The target is a DUF1993 domain-containing protein from Dothideomycetidae.

Target sequence: MSVLYEMSSDLPPYTGIPLITRGLTQLSHQIAKAEEWASQNNVSSEDLVQRRLKEDMLPLSFQVQFSTNVAKGVLSKLAGLEDVKLEDNETTLAELRERVDRVAELFRAVEGRKDLFEGKEEQEITVNVPSKEFKFTGLVYLQYWVLPNFFFHITTAYDLFRQEGVPLGKGDFLGTP

Starting minibinder: DFSMRSILKQALELLRSRAKNGDDMTDSERELLALLEEMDDDDDDDEDMVAEAASLIKNNPDLDELMYRIYMN

Modelled complex:
Amino acid sequence: MSVLYEMSSDLPPYTGIPLITRGLTQLSHQIAKAEEWASQNNVSSEDLVQRRLKEDMLPLSFQVQFSTNVAKGVLSKLAGLEDVKLEDNETTLAELRERVDRVAELFRAVEGRKDLFEGKEEQEITVNVPSKEFKFTGLVYLQYWVLPNFFFHITTAYDLFRQEGVPLGKGDFLGTP
Amino acid sequence: DFSMRSILKQALELLRSRAKNGDDMTDSERELLALLEEMDDDDDDDEDMVAEAASLIKNNPDLDELMYRIYMN
């Protein structure tokens, strides 16, 4: 990225763990509500995961897959853990929920492990996307790549569910205080 | 990150839509579509065909930009 990012040393890289864990928990909850709604309304789970908010945006399955891939990247790129490979081949809501639950379990396993993130603020992180390579410090990676992408995609999934008629509200996204 | 196969699947769907709607397509986009259609017909999706698609994309700036747009949506 060519934009100069402001850095905040008051937000250590570990802060991503509770934020992402809660987001994953609520995404799983939303998918579960979507599963129940689809069953009750005779909506095909396989059709629903292929729906798009706009024709040039990616389908619901991709929104969930992207959010979980960027989330688990924190564990490998910042925490230094072995990357867990996920196949991007889910075709049902249940399969997507299982994917989300799997990544949430990985995050719960590192809950409280602030030691894994010490010294990572200035570590160079490389993110490879199609045709481009981005380089970040660990802090910029978390604050300007991971968190915005993660919440972008889970919000898009929320809006997609709402567009299709799933009876979600903001509480399903935020969770309870 | 996403596998090359996953991104190529999305490119196939986009290019199919453009072809169906009669939208203008570059020669490289038509070539990529033809290759992706061959991969999708339940033939074994071997590494040679994925590598051929990746090479075509790498050598054509409009395809390179298309892949990025799909990823960044």

Nothing here was tested in a laboratory: all structures and effects on binding are model predictions.

The binder's Phe2 rests on target Phe62, Gln65, Phe66 and Asp88, while Ser6 grazes Asp88 and Asn73 grazes target residues 56–58. What does p.Phe2Asn + p.Ser6Lys + p.Asn73Trp do?

It is predicted to diminish binding. No reliable pose emerges, so the new contacts are unknown, though losing a ring from an aromatic patch may contribute.

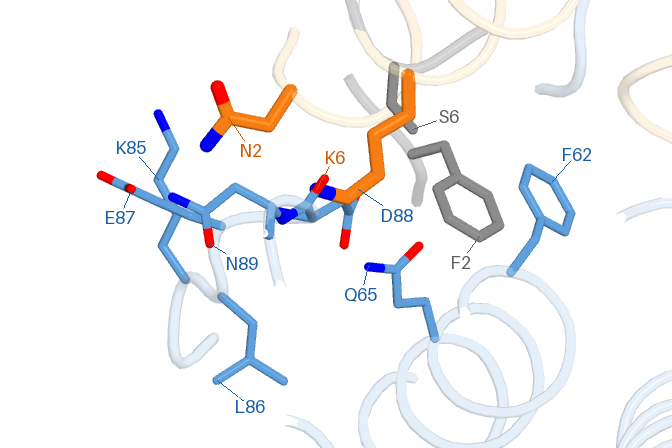
Changes p.Phe2Asn + p.Ser6Lys are overlaid on the starting pose near target Phe62, Gln65 and Asp88, with old side chains gray, new ones orange and target residues blue. Dashes in these pictures mark polar contacts in a single prediction; the text goes by what most predictions agree on, which may be fewer bonds.

In helix 1, Ser6 skims target Asp88 and Gln10 lies against Leu58, Pro59 and Phe62. How does p.Ser6Met + p.Gln10Gly fare?

It ranks higher and becomes the best design so far. Met6 settles on target Phe62, Gln65, Phe66 and Asp88, while Gly10 makes little contact. The pose shifts, moving binder Phe2 from Phe66 toward Pro130. Flexible, nonpolar methionine probably suits the aromatic patch, and glycine may make room.

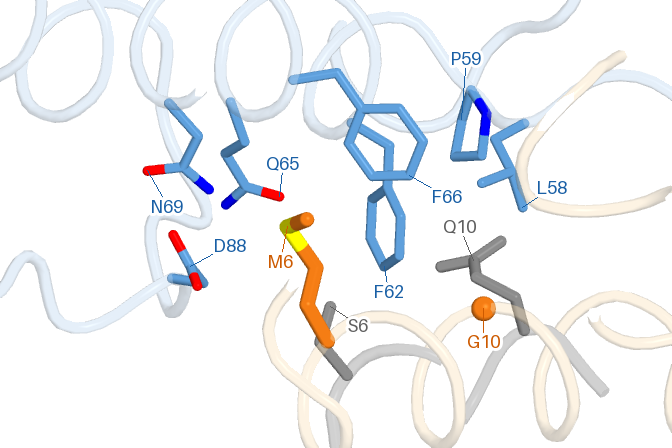
Changes p.Ser6Met + p.Gln10Gly are shown with target Leu58, Phe62 and Phe66.

Arg18 has no lasting target contact, whereas Tyr68, in helix 4, meets target Val129 and Lys132. What follows from p.Arg18Asn + p.Tyr68Leu?

The variant underperforms in silico. Neither new residue holds a contact, and the binder shifts, pulling its Phe2 off Asn128 and Val129. Leucine may lack the ring's reach.

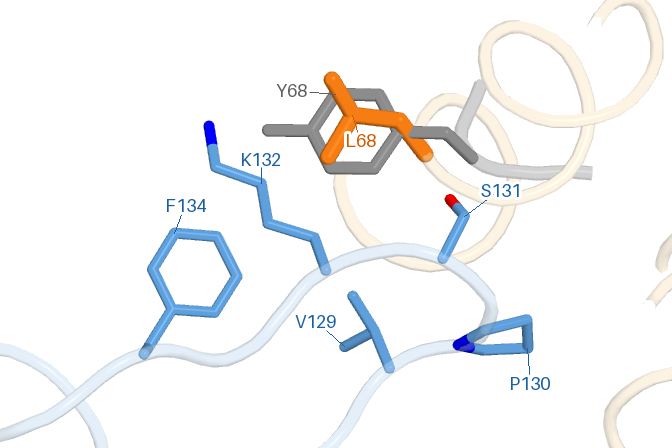
Change p.Tyr68Leu is shown with target Val129, Lys132 and Phe134.

Phe2 now lies along target Asn128, Val129 and Pro130, Glu13 touches Phe62, and Asn21 hydrogen-bonds to Glu55. Where does p.Phe2Tyr + p.Glu13Ile + p.Asn21Arg rank?

It ranks higher, and all three changes are kept. Tyr2 retains the same partners, Ile13 covers target Arg52, Pro59 and Phe62, and Arg21 only brushes Glu55. Binder Leu14 gains contact with Asp56 and Leu58, and Ser17 hydrogen-bonds to Arg52. Replacing a charge beside nonpolar residues plausibly helps, although this step isolates no single change.

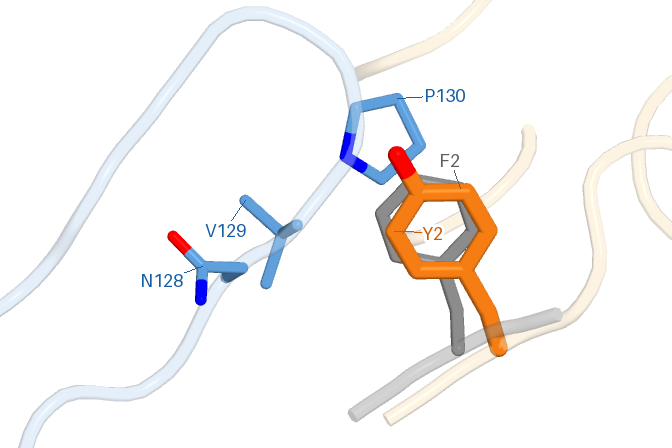
Change p.Phe2Tyr is shown with target Asn128, Val129 and Pro130.

Ser17 hydrogen-bonds to target Arg52, and the terminal Asn73 bonds to the backbone of Asp56 and Leu58 while resting on Met57 and Leu58. What is the effect of p.Ser17Val + p.Asn73Gln?

This version is less likely to bind, by the model. Val17 touches target Glu55 and Asp56 but has no hydroxyl for Arg52. Gln73 preserves the backbone bonds while losing the packing. Either loss could matter.

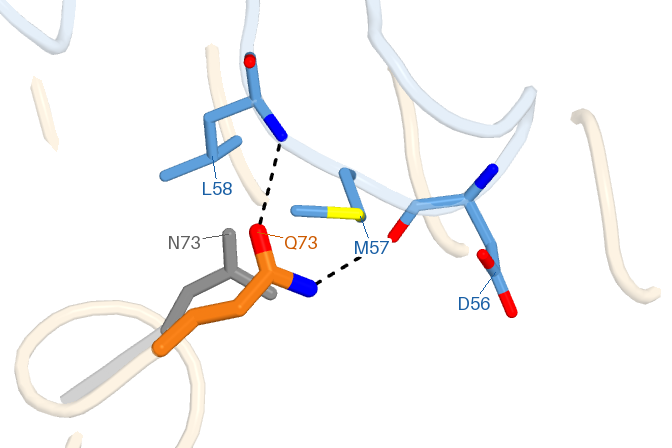
Change p.Asn73Gln is shown with target Asp56, Met57 and Leu58.

Met6 sits on the target's Phe62/Phe66 patch, Ser17 bonds to Arg52, and Asn73 to the Asp56 and Leu58 backbone. What about p.Met6Arg + p.Ser17Leu + p.Asn73Gln?

It ranks far lower. Arg6 forms a salt bridge with target Asp88, but leaves Phe66 and approaches the like-charged Arg99. Leu17 forfeits the Arg52 bond, and Gln73 bonds only to Asp56. The salt bridge apparently cannot repay these costs.

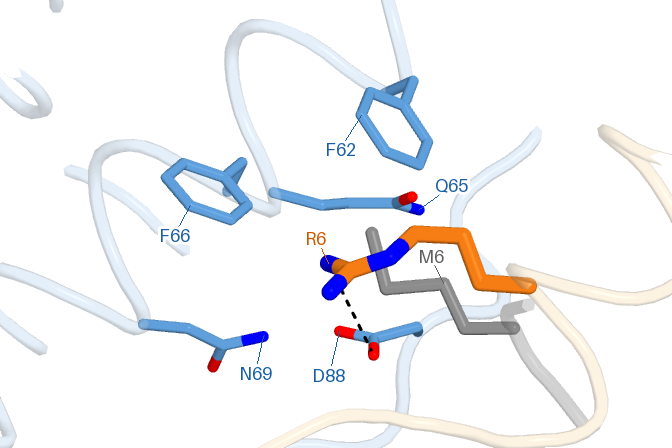
Change p.Met6Arg is shown with target Phe62, Phe66 and Asp88.

Ser3, in the opening loop, grazes target Asp88, and Met39, in helix 2, has no stable contact. How does p.Ser3Asn + p.Met39Asn compare?

The pair is predicted to boost binding and is carried forward. Asn3 hydrogen-bonds to target Asp88, and binder Asp1 regains a bond to Asn128. The longer amide probably reaches the carboxylate more easily. Asn39 stays off the interface, so contacts cannot explain any part it plays.

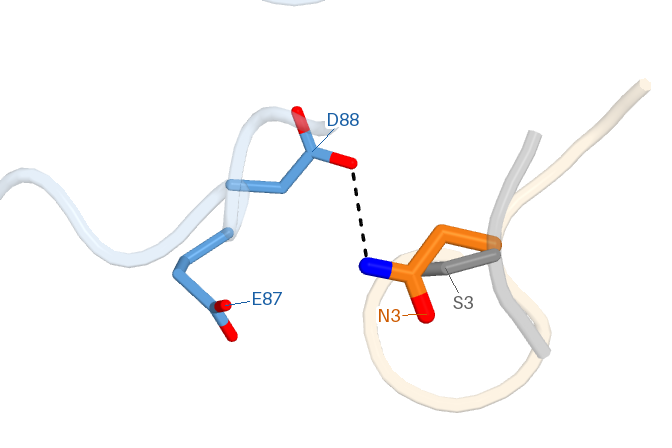
Change p.Ser3Asn is shown with target Glu87 and Asp88.

Asn3 bonds to target Asp88, Gly10 lightly touches Leu58 and Phe62, and Met67 rests on Pro130. What comes of p.Asn3Tyr + p.Gly10Phe + p.Met67Pro?

Predicted binding is greatly diminished, and the model cannot place the binder with confidence. Phenylalanine may crowd the interface and proline may disrupt helix 4, but the causes cannot be separated.

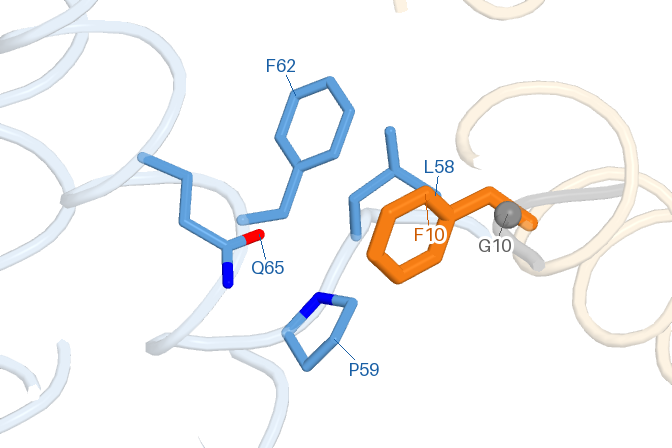
Change p.Gly10Phe is shown with target Leu58, Pro59 and Phe62.

Ile13 covers target Arg52, Pro59 and Phe62, while Tyr68 covers Val129, Lys132 and Phe134. How does the design respond to p.Ile13Glu + p.Tyr68Arg?

It underperforms badly in silico. Glu13 touches only target Leu58, Arg68 finds no steady partner, and a shift in pose takes binder Tyr2 off target residues 128–130. Both sites seem better served by uncharged packing.

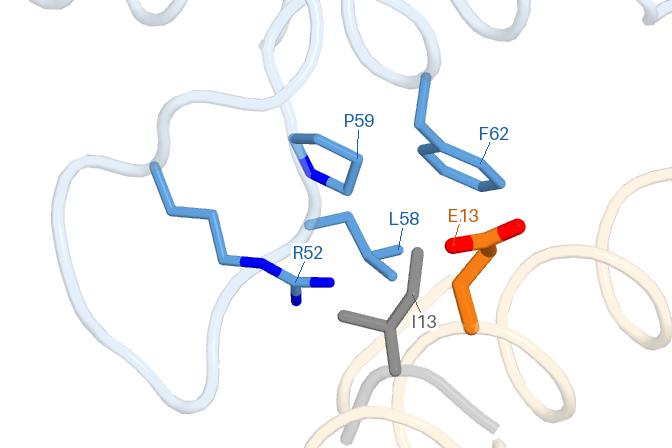
Change p.Ile13Glu is shown with target Arg52, Leu58, Pro59 and Phe62.

Leu14 nestles against target Asp56, Met57 and Leu58, and Ser17 bonds to Arg52 and the Glu55 backbone. What does p.Leu14Phe + p.Ser17Ala bring?

The result ranks lower. Phe14 keeps only Asp56, and Ala17 touches Glu55 and Asp56 without serine's hydrogen bonds. Binder Lys20 and Arg21 form new salt bridges, though Arg21 loses one to Glu55. The ring may fit this loop poorly, and the hydroxyl is probably missed.

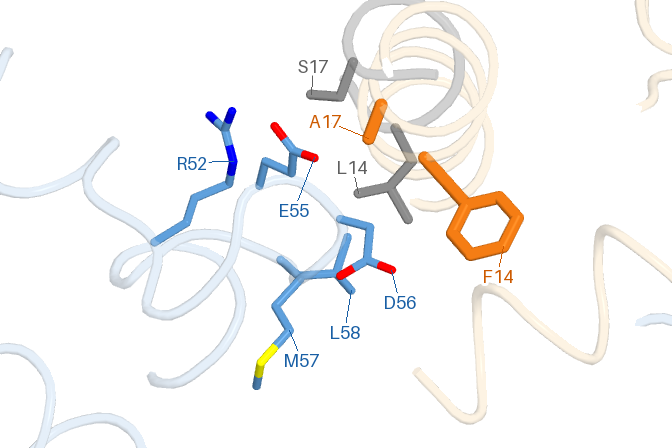
Changes p.Leu14Phe + p.Ser17Ala are shown with target Arg52 and residues 55–58.

Tyr2 lies along target residues 128–130, and Asp64 touches Ser131. What happens with p.Tyr2Phe + p.Asp64Leu?

The design is much less likely to bind, by the model. Leu64 still touches Ser131, but the pose shifts: Phe2 moves to target Asn69 and Val70, and binder Met4 takes over residues 128–130. Phenylalanine occupied that stretch earlier, so the missing hydroxyl is an incomplete explanation, and losing Asp64 may contribute.

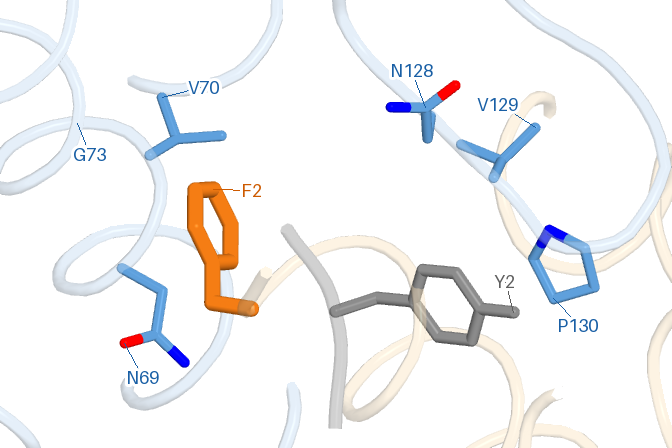
Change p.Tyr2Phe is shown with target Asn69, Val70 and residues 128–130.

Met6 contacts target Phe62, Gln65, Phe66 and Asp88, and Ile13 contacts Arg52, Pro59 and Phe62. How does p.Met6Tyr + p.Ile13Tyr perform?

It ranks much lower. Tyr6 keeps those partners and adds a bond to the Phe62 backbone, while Tyr13 loses Arg52. Binder Ile7 leaves Phe66, and Leu14 leaves Met57. The contacts hardly explain so large a drop, though the rings may be too bulky.

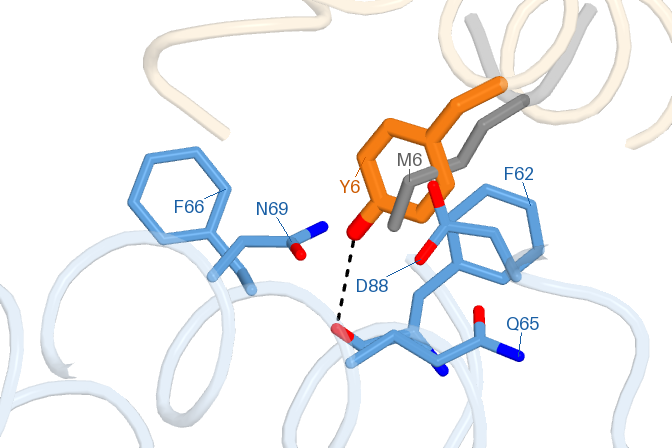
Change p.Met6Tyr is shown with target Phe62, Gln65, Phe66 and Asp88.

Leu14 fits against target residues 56–58, and Arg21 now forms a salt bridge with Glu55. What should be expected of p.Leu14Tyr + p.Arg21Lys?

These changes are predicted to diminish binding. Tyr14, like phenylalanine before it, retains only Asp56, again suggesting that rings fit poorly. Lys21 merely skims Glu55 and Asp56, and binder Ser17 loses its Arg52 bond.

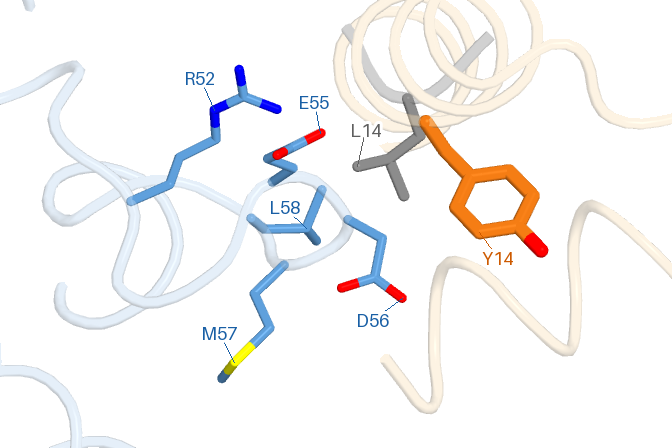
Change p.Leu14Tyr is shown with target Asp56, Met57 and Leu58.

In helix 4, Asp64 touches target Ser131, and Ile70 brushes Leu58 and Phe66. Where does p.Asp64Tyr + p.Ile70Arg land?

Its rank is far lower. Tyr64 only grazes Ser131 and Lys132, Arg70 grazes Asp56, and the pose shifts, sending binder Tyr2 toward target Asn69, Val70 and Gly73. Both replacements of Asp64 accompany such a shift, hinting that it helps set the pose, though neither was tried alone.

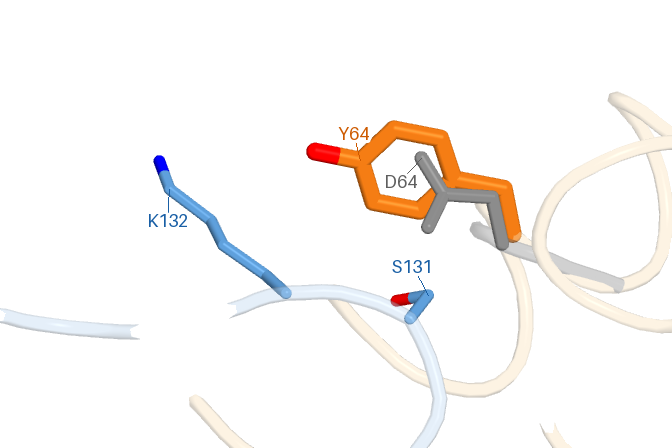
Change p.Asp64Tyr is shown with target Ser131 and Lys132, with the earlier binder overlaid on the variant's pose.

Leu14 leans on target residues 56–58, and Asn73 bonds to the backbone of that same loop. What does p.Leu14Ala + p.Asn73Ser do?

In silico, it underperforms by a wide margin. Ala14 has no lasting contact, and Ser73 brushes target Leu58, Phe152 and His153 without the backbone bonds. Binder Ser17 also loses Arg52, and Tyr71 loses Phe66. Both new side chains are probably too short to hold the loop.

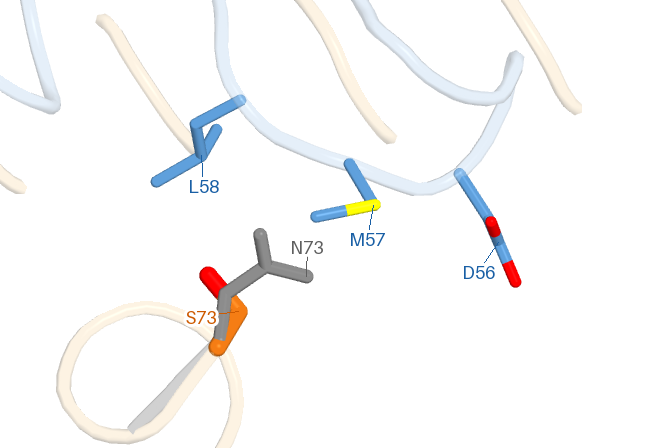
Change p.Asn73Ser is shown with target Asp56, Met57 and Leu58.

The best design overall carries p.Phe2Tyr + p.Ser3Asn + p.Ser6Met + p.Gln10Gly + p.Glu13Ile + p.Asn21Arg + p.Met39Asn. It ranks far higher than the start, with a confidently predicted interface.

Its sequence: DYNMRMILKGALILLRSRAKRGDDMTDSERELLALLEENDDDDDDDEDMVAEAASLIKNNPDLDELMYRIYMN

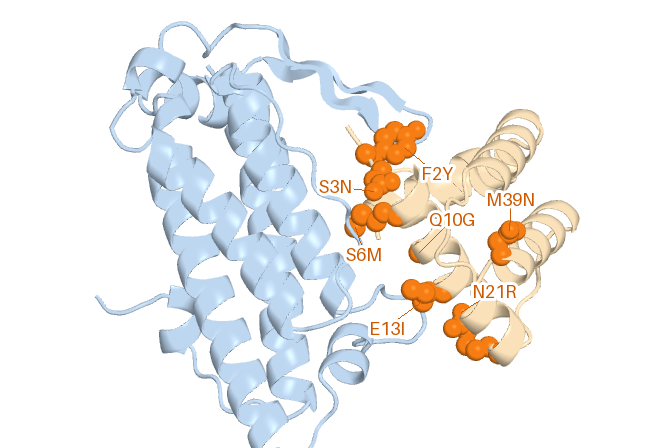
The final complex is shown with the target pale blue, the binder pale orange and side chains that differ from the start as orange spheres.

Although no change was tested alone, the predictions favor aliphatic side chains along binder helix 1: Met6, Ile7 and Ile13 around target Phe62 and Phe66, and Leu14 against residues 56–58, with little bulk at position 10. They favor rings at binder positions 2, 68 and 71, around target Val129, Pro130, Phe134 and Trp145, supported by Met67 and Met72.

The favored polar pairings, binder first, are Asp1 with Lys77 and Asn128, Asn3 with Asp88, Ser17 with Arg52, Arg21 with Glu55, Asp64 beside Ser131, and Asn73 with the Asp56 and Leu58 backbone. The predictions argue against charges at binder positions 6, 13 and 68, rings at 6, 10, 13 and 14, nonpolar residues at 17, and shortening 14 and 73 together.